User: How can an antibody grip a surface that mixes greasy side chains with charges and exposed backbone? The target is a DUF4268 domain-containing protein from Peptoniphilus gorbachii.

Target: MRSVKVSMTLNKSSKEENKYAFDYLYRNKESIENNLGYKLFCNRLDDKKVSTIDVAIENINSRDKSNWEKIAKFHAEMSDAFYKEFVPRLREFQDK

Starting Fv: VH: EVQLVQSGAEVKKPGASVKVSCKASGYKALLHTISWVRQAPGQRLEWMGYIQRFFGITKYNEKFTGRVTITRDTSASTAYMELSSLRSEDTAVYYCARTLVQIPGSGASYFLYWGQGTLVTVSS VL: DIQMTQSPSSLSASVGDRVTITCRASQDIKNELNWYQQKPGKAPKLLLYYTSRLFSGVPSRFSGSGSGTDYTLTISSLQPEDFATYFCQQGYSFPWTFGGGTKVEIK

Here is the predicted structure of the unmutated complex.
């Protein structure tokens, strides 16, 4: 595997709720990208209950143990950034 | 809210090297990719290369291959650009810039925020 | 390397004028064209990315269009703070390259 990926999964019990939330976040895709500094891979997955939004870093050998500490730190930092970008927007969406 | 602060102006002789620093602060600075871009007096901007600071992944403009080295401090949000074998033509303002890094097919790469610039003067 | 040619190299205009600046790439850059503003002694600022997308905080009088090799920056009603040099940048292929700039001056 030559990449490192961080994913957010919209996985509420209702497929329709997941798609509405996805579409709301998708309208803000470019703003979120500019804040993070990374392109988002946004997968609506119309034939599935879930939707996902990913960030990936290419050309990192995750099987190389010398990278493991850095990969773990990247996951922690990017997950926190995902929280800061997605959770407030999802709360705002629900409150409207 | 991201700020990029560069080291001060430098005066160098031909044949010397210069190392310019770029300290990032603000929201998730460690995740940022930093490019170096220079502008000689009256000339267009030239992209020199970037570093994805978290993993140390670099990409260079082949024009500068063999003379430019881009590095970072893993414990601080600082990137560095070192240019060796300086010539008078290297007199320029050197900028660091936060770069949105593309993955092929994902859209344009662009420079969101820029440092204040560092004047490097190469004269004998 | 992809060559970026801007025209005009300079122009004179009055406050309120509509200003159009063009940028031509030596090959198709698939809309991966960005625009920057630079004032004397200052770092560049991003205005538009991916041809037509307005960066946060940039006034709506700035707009962009184009495709393939031909791209345009338009300022619909020039303001006093818009007198600056504007340049394009392709983000499609390494090395990323910039246009030569268009200086917008007071008439």
């Amino acid at each position: 595997m030559r990449s490192v990926k961080v994913s957010m999964t919209l996985n509420k019990s209702s497929k329709e709720e997941n798609k509405y939330a996805f579409d709301y976040l998708y309208r803000n895709k470019e703003s979120i990208e500019n804040n993070l500094g990374y392109k988002l891979f946004c997968n609506r997955l119309d034939d599935k209950k879930v939707s996902t939004i990913d960030v990936a870093i290419e050309n990192i050998n995750s099987r190389d143990k010398s990278n493991w500490e850095k990969i773990a730190k990247f996951h922690a930092e990017m997950s926190d950034a995902f929280y800061k970008e997605f959770v407030p927007r999802l709360r705002e969406f629900q409150d409207k | 809210e991201v700020q990029l602060v560069q080291s001060g102006a430098e005066v160098k002789k031909p044949g010397a090297s210069v190392k310019v620093s770029c300290k990032a602060s603000g929201y998730k600075a460690l995740l940022h990719t930093i490019s170096w871009v220079r502008q000689a007096p009256g000339q267009r901007l030239e992209w020199m290369g970037y570093i994805q600071r978290f993993f140390g992944i670099t990409k260079y403009n082949e024009k500068f291959t063999g003379r430019v080295t881009i590095t970072r401090d893993t414990s601080a949000s600082t990137a560095y650009m070192e240019l060796s074998s300086l010539r008078s033509e290297d007199t320029a303002v050197y900028y660091c810039a936060r770069t949105l890094v593309q993955i092929p097919g994902s859209g344009a790469s662009y420079f969101l925020y820029w440092g204040q610039g560092t004047l490097v003067t190469v004269s004998s | 390397d992809i060559q970026m040619t801007q025209s005009p190299s300079s122009l004179s205009a009055s406050v309120g004028d509509r200003v159009t600046i063009t940028c031509r790439a030596s090959q198709d850059i698939k809309n991966e064209l960005n625009w920057y503003q630079q004032k004397p002694g200052k770092a560049p600022k991003l205005l538009l990315y991916y041809t037509s997308r307005l960066f946060s905080g940039v006034p709506s009088r700035f707009s962009g269009s184009g495709s393939g090799t031909d791209y345009t920056l338009t300022i619909s009603s020039l303001q006093p703070e818009d007198f600056a040099t504007y340049f394009c940048q392709q983000g499609y292929s390494f090395p990323w390259t910039f246009g030569g700039g268009t200086k917008v001056e007071i008439k």

Reply: It must cover nonpolar patches while replacing the hydrogen bonds that polar groups lose with water. All structures and outcomes here are computed, not measured. Numbering is sequential along each chain.

User: Round one is heavy-chain Lys28His + Thr99Ser. Lys28 salt-bridges target Glu77 and Asp80; Thr99 grazes Gly37. Positive, negative or null for affinity?

Reply: Null, the predictions suggest. His28 hydrogen-bonds to both acids, perhaps replacing the salt bridges, and Ser99 stays peripheral.

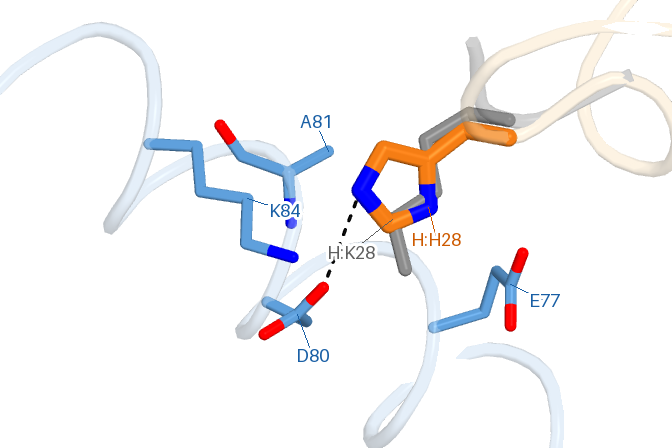
Heavy-chain Lys28His near target Glu77 and Asp80, with the old side chain gray, the new orange and the target blue. These views use one predicted model apiece and draw its polar contacts as dashes; a bond that most other predictions lack is treated as absent in the text.

User: Heavy-chain Ile57 rests on target Ile60, and Tyr110 hydrogen-bonds to Asn34. Should Ile57Phe + Tyr110Lys be avoided?

Reply: Yes, predicted binding drops. Both contacts persist and Phe57 adds target Asn59, but heavy-chain Arg98 loses its bond to Asn34's backbone. The cause is unclear.

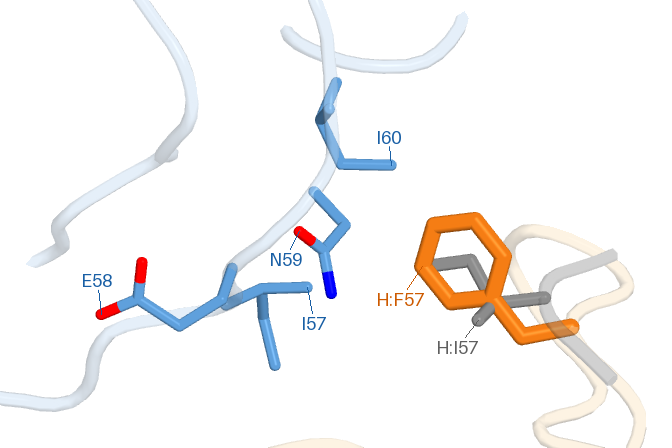
Heavy-chain Ile57Phe near target Asn59 and Ile60.

User: Heavy-chain Ile103 touches target Glu58; light-chain Tyr49 touches Glu30 and hydrogen-bonds to Asn34. True or false: Ile103Tyr + Tyr49His changes binding very little.

Reply: False; modelled binding deteriorates. Tyr103 adds target Phe41 and Ala56, and His49 bonds to Glu30. However, light-chain Arg53 loses its Glu30 salt bridge, which may outweigh those gains.

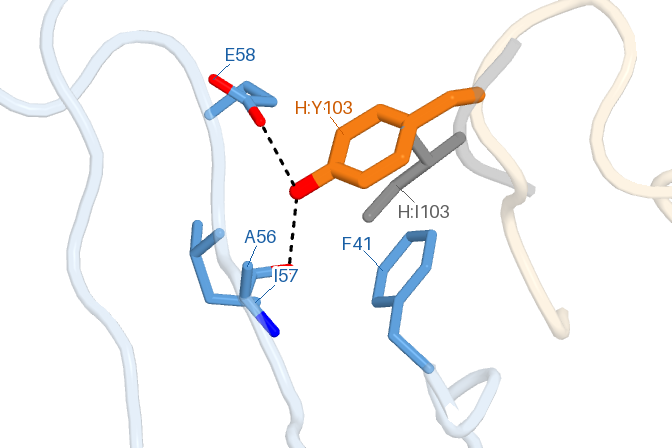
Heavy-chain Ile103Tyr near target Phe41, Ala56 and Glu58.

User: Heavy-chain Arg98 bonds to the target backbone from Asn34 to Leu36; Gly107 skims Lys39. How does Arg98Gln + Gly107Asn alter recognition?

Reply: Predicted recognition is about unchanged. Gln98 loses contact and Asn107 stays marginal. Heavy-chain Lys28 trades target Glu77 for Asn35, possibly compensating.

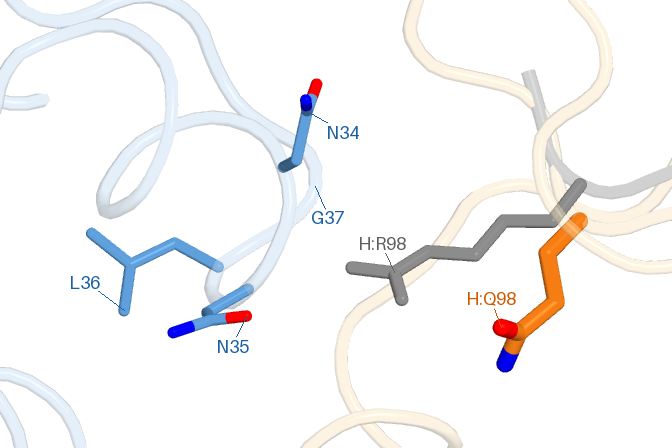
Heavy-chain Arg98Gln near target Asn34, Asn35 and Leu36.

User: Heavy-chain Phe54 lies against target Lys70, Lys73, Phe74 and Glu77, and Leu112 against Asn34. Is Phe54Tyr + Leu112Asp bad news?

Reply: Yes, predicted binding suffers badly, with no reliable pose. Burying either a hydroxyl or a carboxylate could be costly.

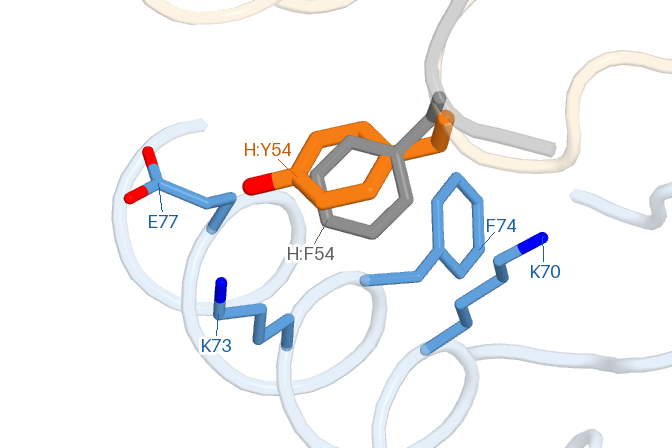
Heavy-chain Phe54Tyr near target Lys70, Lys73 and Phe74.

User: Heavy-chain Ile103 meets target Glu58, and Ser106 meets Lys39. Should Ile103Ala + Ser106Gln go into affinity maturation?

Reply: Yes; the pair boosts predicted binding and becomes the baseline. Ala103 makes no lasting contact, while Gln106 reaches target Phe41 and bonds through its backbone to Lys39. Less bulk at one position and more reach at the other may seat the loop better.

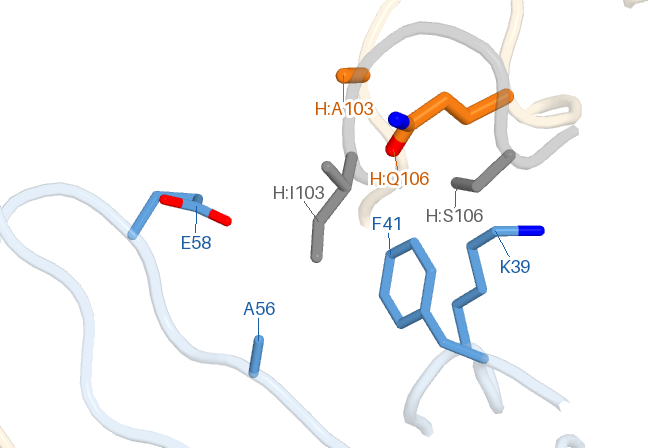
Heavy-chain Ile103Ala + Ser106Gln near target Lys39, Phe41 and Glu58.

User: Heavy-chain Phe55 nestles among target Ile57, Ile60, Lys70, Ile71 and Phe74; light-chain Arg53 pairs with Glu30. How would you rate heavy-chain Phe55Ser + light-chain Arg53Lys?

Reply: Strongly negative in the predictions, with no dependable placement. Lysine keeps the charge, so the likelier cause is serine leaving a hydrophobic pocket empty.

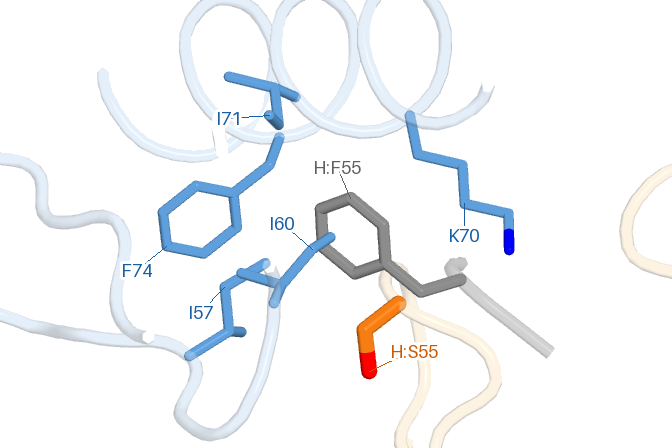
Heavy-chain Phe55Ser near target Ile57, Ile60, Ile71 and Phe74.

User: Heavy-chain Lys28 still pairs with target Glu77 and Asp80, and Ile57 covers Ile60. Should Lys28Gly + Ile57Val be avoided?

Reply: Yes, computed binding weakens. Gly28 loses contact and Val57 hardly reaches target Ile60, so reduced packing at either could explain it.

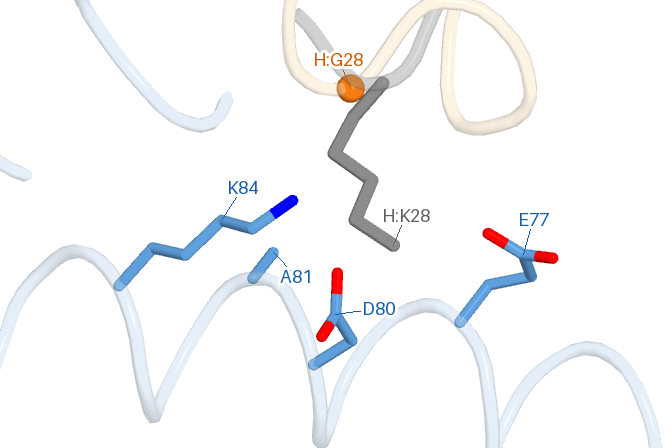
Heavy-chain Lys28Gly near target Glu77 and Asp80.

User: Take heavy-chain Lys28Met + light-chain Tyr49Phe, replacing that same lysine and the tyrosine bonded to target Asn34. True or false: binding changes little.

Reply: True, as modelled. Met28 settles against target Leu36, Tyr38, Met78 and Ala81, while Phe49 keeps only Glu30. Nonpolar packing may offset the lost polar bonds.

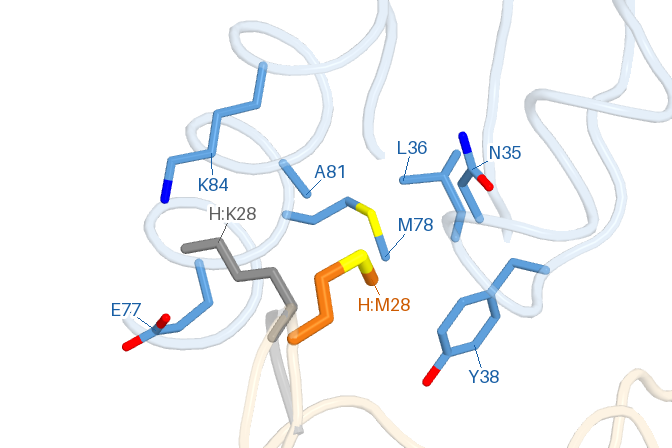
Heavy-chain Lys28Met near target Leu36, Tyr38, Met78 and Ala81.

User: Heavy-chain Arg98 bonds to the backbone of target Asn35 and Leu36; Leu112 touches Asn34. What does Arg98Ser + Leu112Phe do to recognition?

Reply: Little, the predictions say. Ser98 loses contact, but Phe112 adds target Gly37, and heavy-chain Lys28 and His32 bond to Asn35. Again, neighbours seem to cover for the arginine.

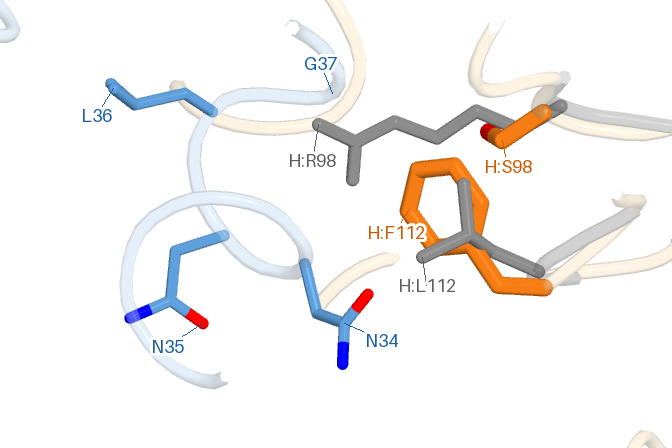
Heavy-chain Arg98Ser + Leu112Phe near target Asn34 through Gly37.

User: Heavy-chain Gln52 hydrogen-bonds to target Tyr38, and Gln106 lies on Lys39 and Phe41. Is Gln52Thr + Gln106Tyr bad news?

Reply: Yes, predicted binding falls sharply and the pose becomes uncertain. Threonine may be too short to reach Tyr38, or the new tyrosine too bulky.

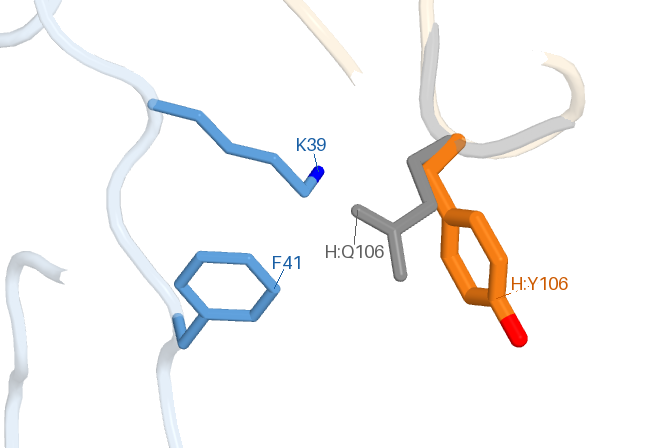
Heavy-chain Gln106Tyr, overlaid on the earlier pose, near target Lys39 and Phe41.

User: Heavy-chain Phe54 contacts target Lys70, Lys73 and Phe74; Leu100 contacts Glu33, Gly37 and Tyr38. Does Phe54Tyr + Leu100Arg belong in affinity maturation?

Reply: No; it severely undermines modelled binding, leaving no credible pose. Tyr54 recurring casts suspicion on its hydroxyl, although Arg100 could also disrupt packing.

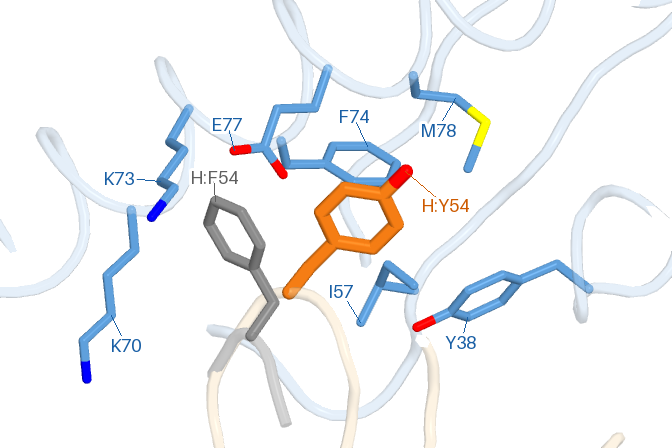
Heavy-chain Phe54Tyr near target Lys70, Lys73 and Phe74.

User: Heavy-chain Tyr27 touches target Asn35 and Lys84 and bonds to Ala81 and Glu85. Your rating for Tyr27Val + Phe54Ser, which also replaces the ring on target Phe74?

Reply: Very negative, by prediction, with no settled pose. Removing two aromatic rings probably sacrifices much packing, though their shares can't be separated.

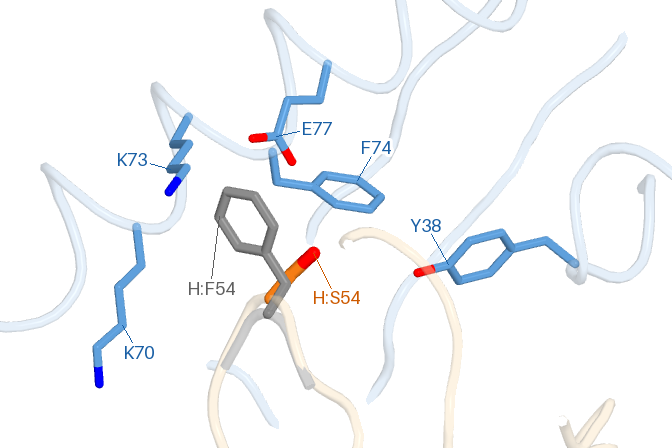
Heavy-chain Phe54Ser near target Lys73 and Phe74.

User: Heavy-chain Leu31 sits against target Tyr38, Phe74, Glu77 and Met78, and Leu100 against Glu33, Gly37 and Tyr38. Should Leu31Asp + Leu100Phe be avoided?

Reply: Yes, predicted binding plunges and no trustworthy pose emerges. Aspartate would put charge into a greasy patch beside an acid, and Phe100 may crowd the target loop.

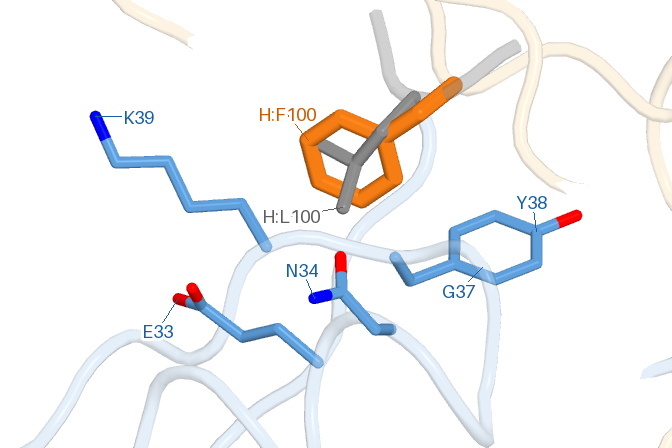
Heavy-chain Leu100Phe near target Glu33, Gly37 and Tyr38.

User: Heavy-chain Val101 and Gly107 have no steady target contacts. True or false: Val101Tyr + Gly107His changes binding very little.

Reply: False; predicted binding improves, giving a new baseline. Tyr101 pairs backbone to backbone with target Gly37 and Lys39, packs against Tyr38 and Ile57, and bonds to Glu58's backbone. His107 only brushes Lys39, so the tyrosine plausibly matters more, though it isn't tried alone.

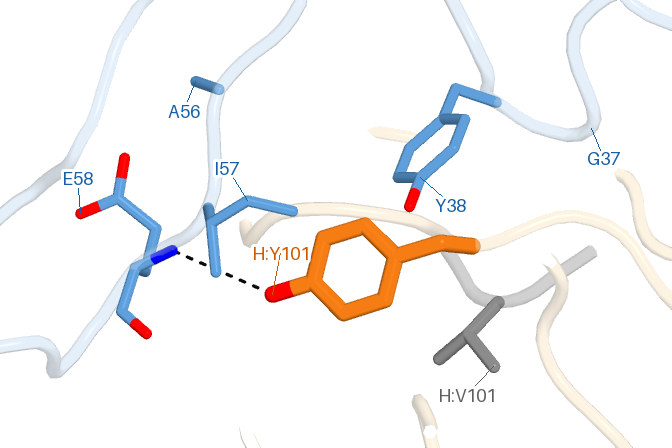
Heavy-chain Val101Tyr near target Gly37, Tyr38, Ile57 and Glu58.

User: Heavy-chain Pro104 now rests on target Glu58, and Ala108 grazes Lys39. How does Pro104Lys + Ala108Gly alter recognition?

Reply: Modelled recognition improves, and this becomes the baseline. Lys104 bonds to Glu58 through its backbone, while Gly108 stays marginal. No salt bridge appears, so the gain may come from the amide hydrogen that proline lacks, or from added flexibility.

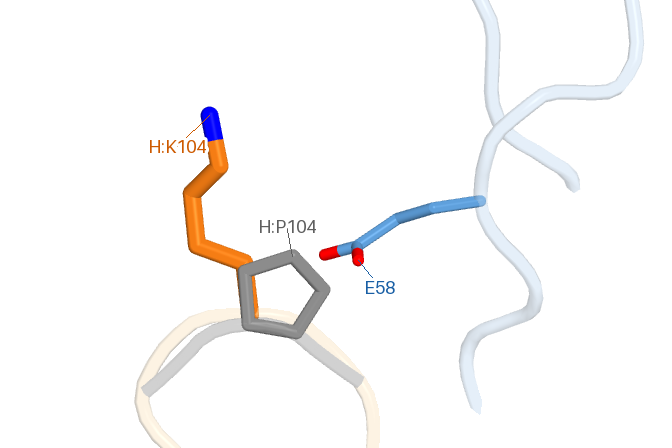
Heavy-chain Pro104Lys near target Glu58.

User: Which design comes out best?

Reply: That last baseline, with a confidently modelled interface and far better predicted binding than the start. It carries heavy-chain Val101Tyr + Ile103Ala + Pro104Lys + Ser106Gln + Gly107His + Ala108Gly, all in CDR-H3.

Final Fv: VH: EVQLVQSGAEVKKPGASVKVSCKASGYKALLHTISWVRQAPGQRLEWMGYIQRFFGITKYNEKFTGRVTITRDTSASTAYMELSSLRSEDTAVYYCARTLYQAKGQHGSYFLYWGQGTLVTVSS VL: DIQMTQSPSSLSASVGDRVTITCRASQDIKNELNWYQQKPGKAPKLLLYYTSRLFSGVPSRFSGSGSGTDYTLTISSLQPEDFATYFCQQGYSFPWTFGGGTKVEIK

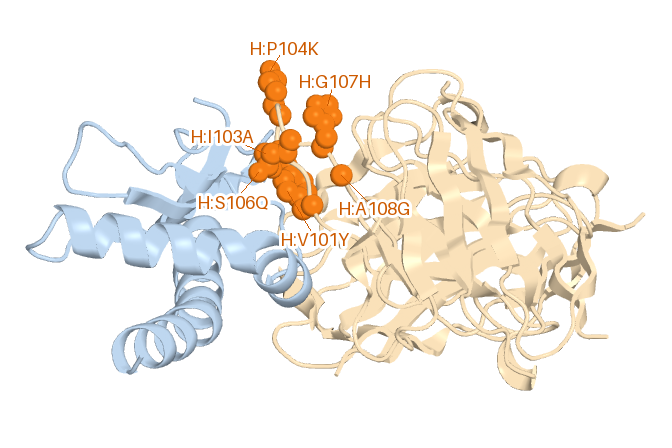
The final complex, target pale blue and binder pale orange, with mutated side chains as orange spheres.

User: So what does this target want?

Reply: The predictions favor keeping heavy-chain Leu31, Phe54 and Phe55 on the hydrophobic patch around target Phe74, with Ile57 alongside, Gln52 bonded to target Tyr38 and Leu100 against Gly37. They also favor a CDR-H3 that engages target Gly37 to Phe41 and Glu58, with tyrosine at 101, a small residue at 103, a free backbone amide at 104 and glutamine at 106.

Heavy-chain 28 tolerates lysine, histidine or methionine, and Arg98 appears replaceable. Light-chain 49 accepts tyrosine or phenylalanine, while the light-chain Arg53 salt bridge to target Glu30 looks worth keeping.

Mutations always come in pairs, so individual assignments remain inferences. The clearest thing to avoid is shrinking the heavy-chain residues on the hydrophobic patch or making them more polar.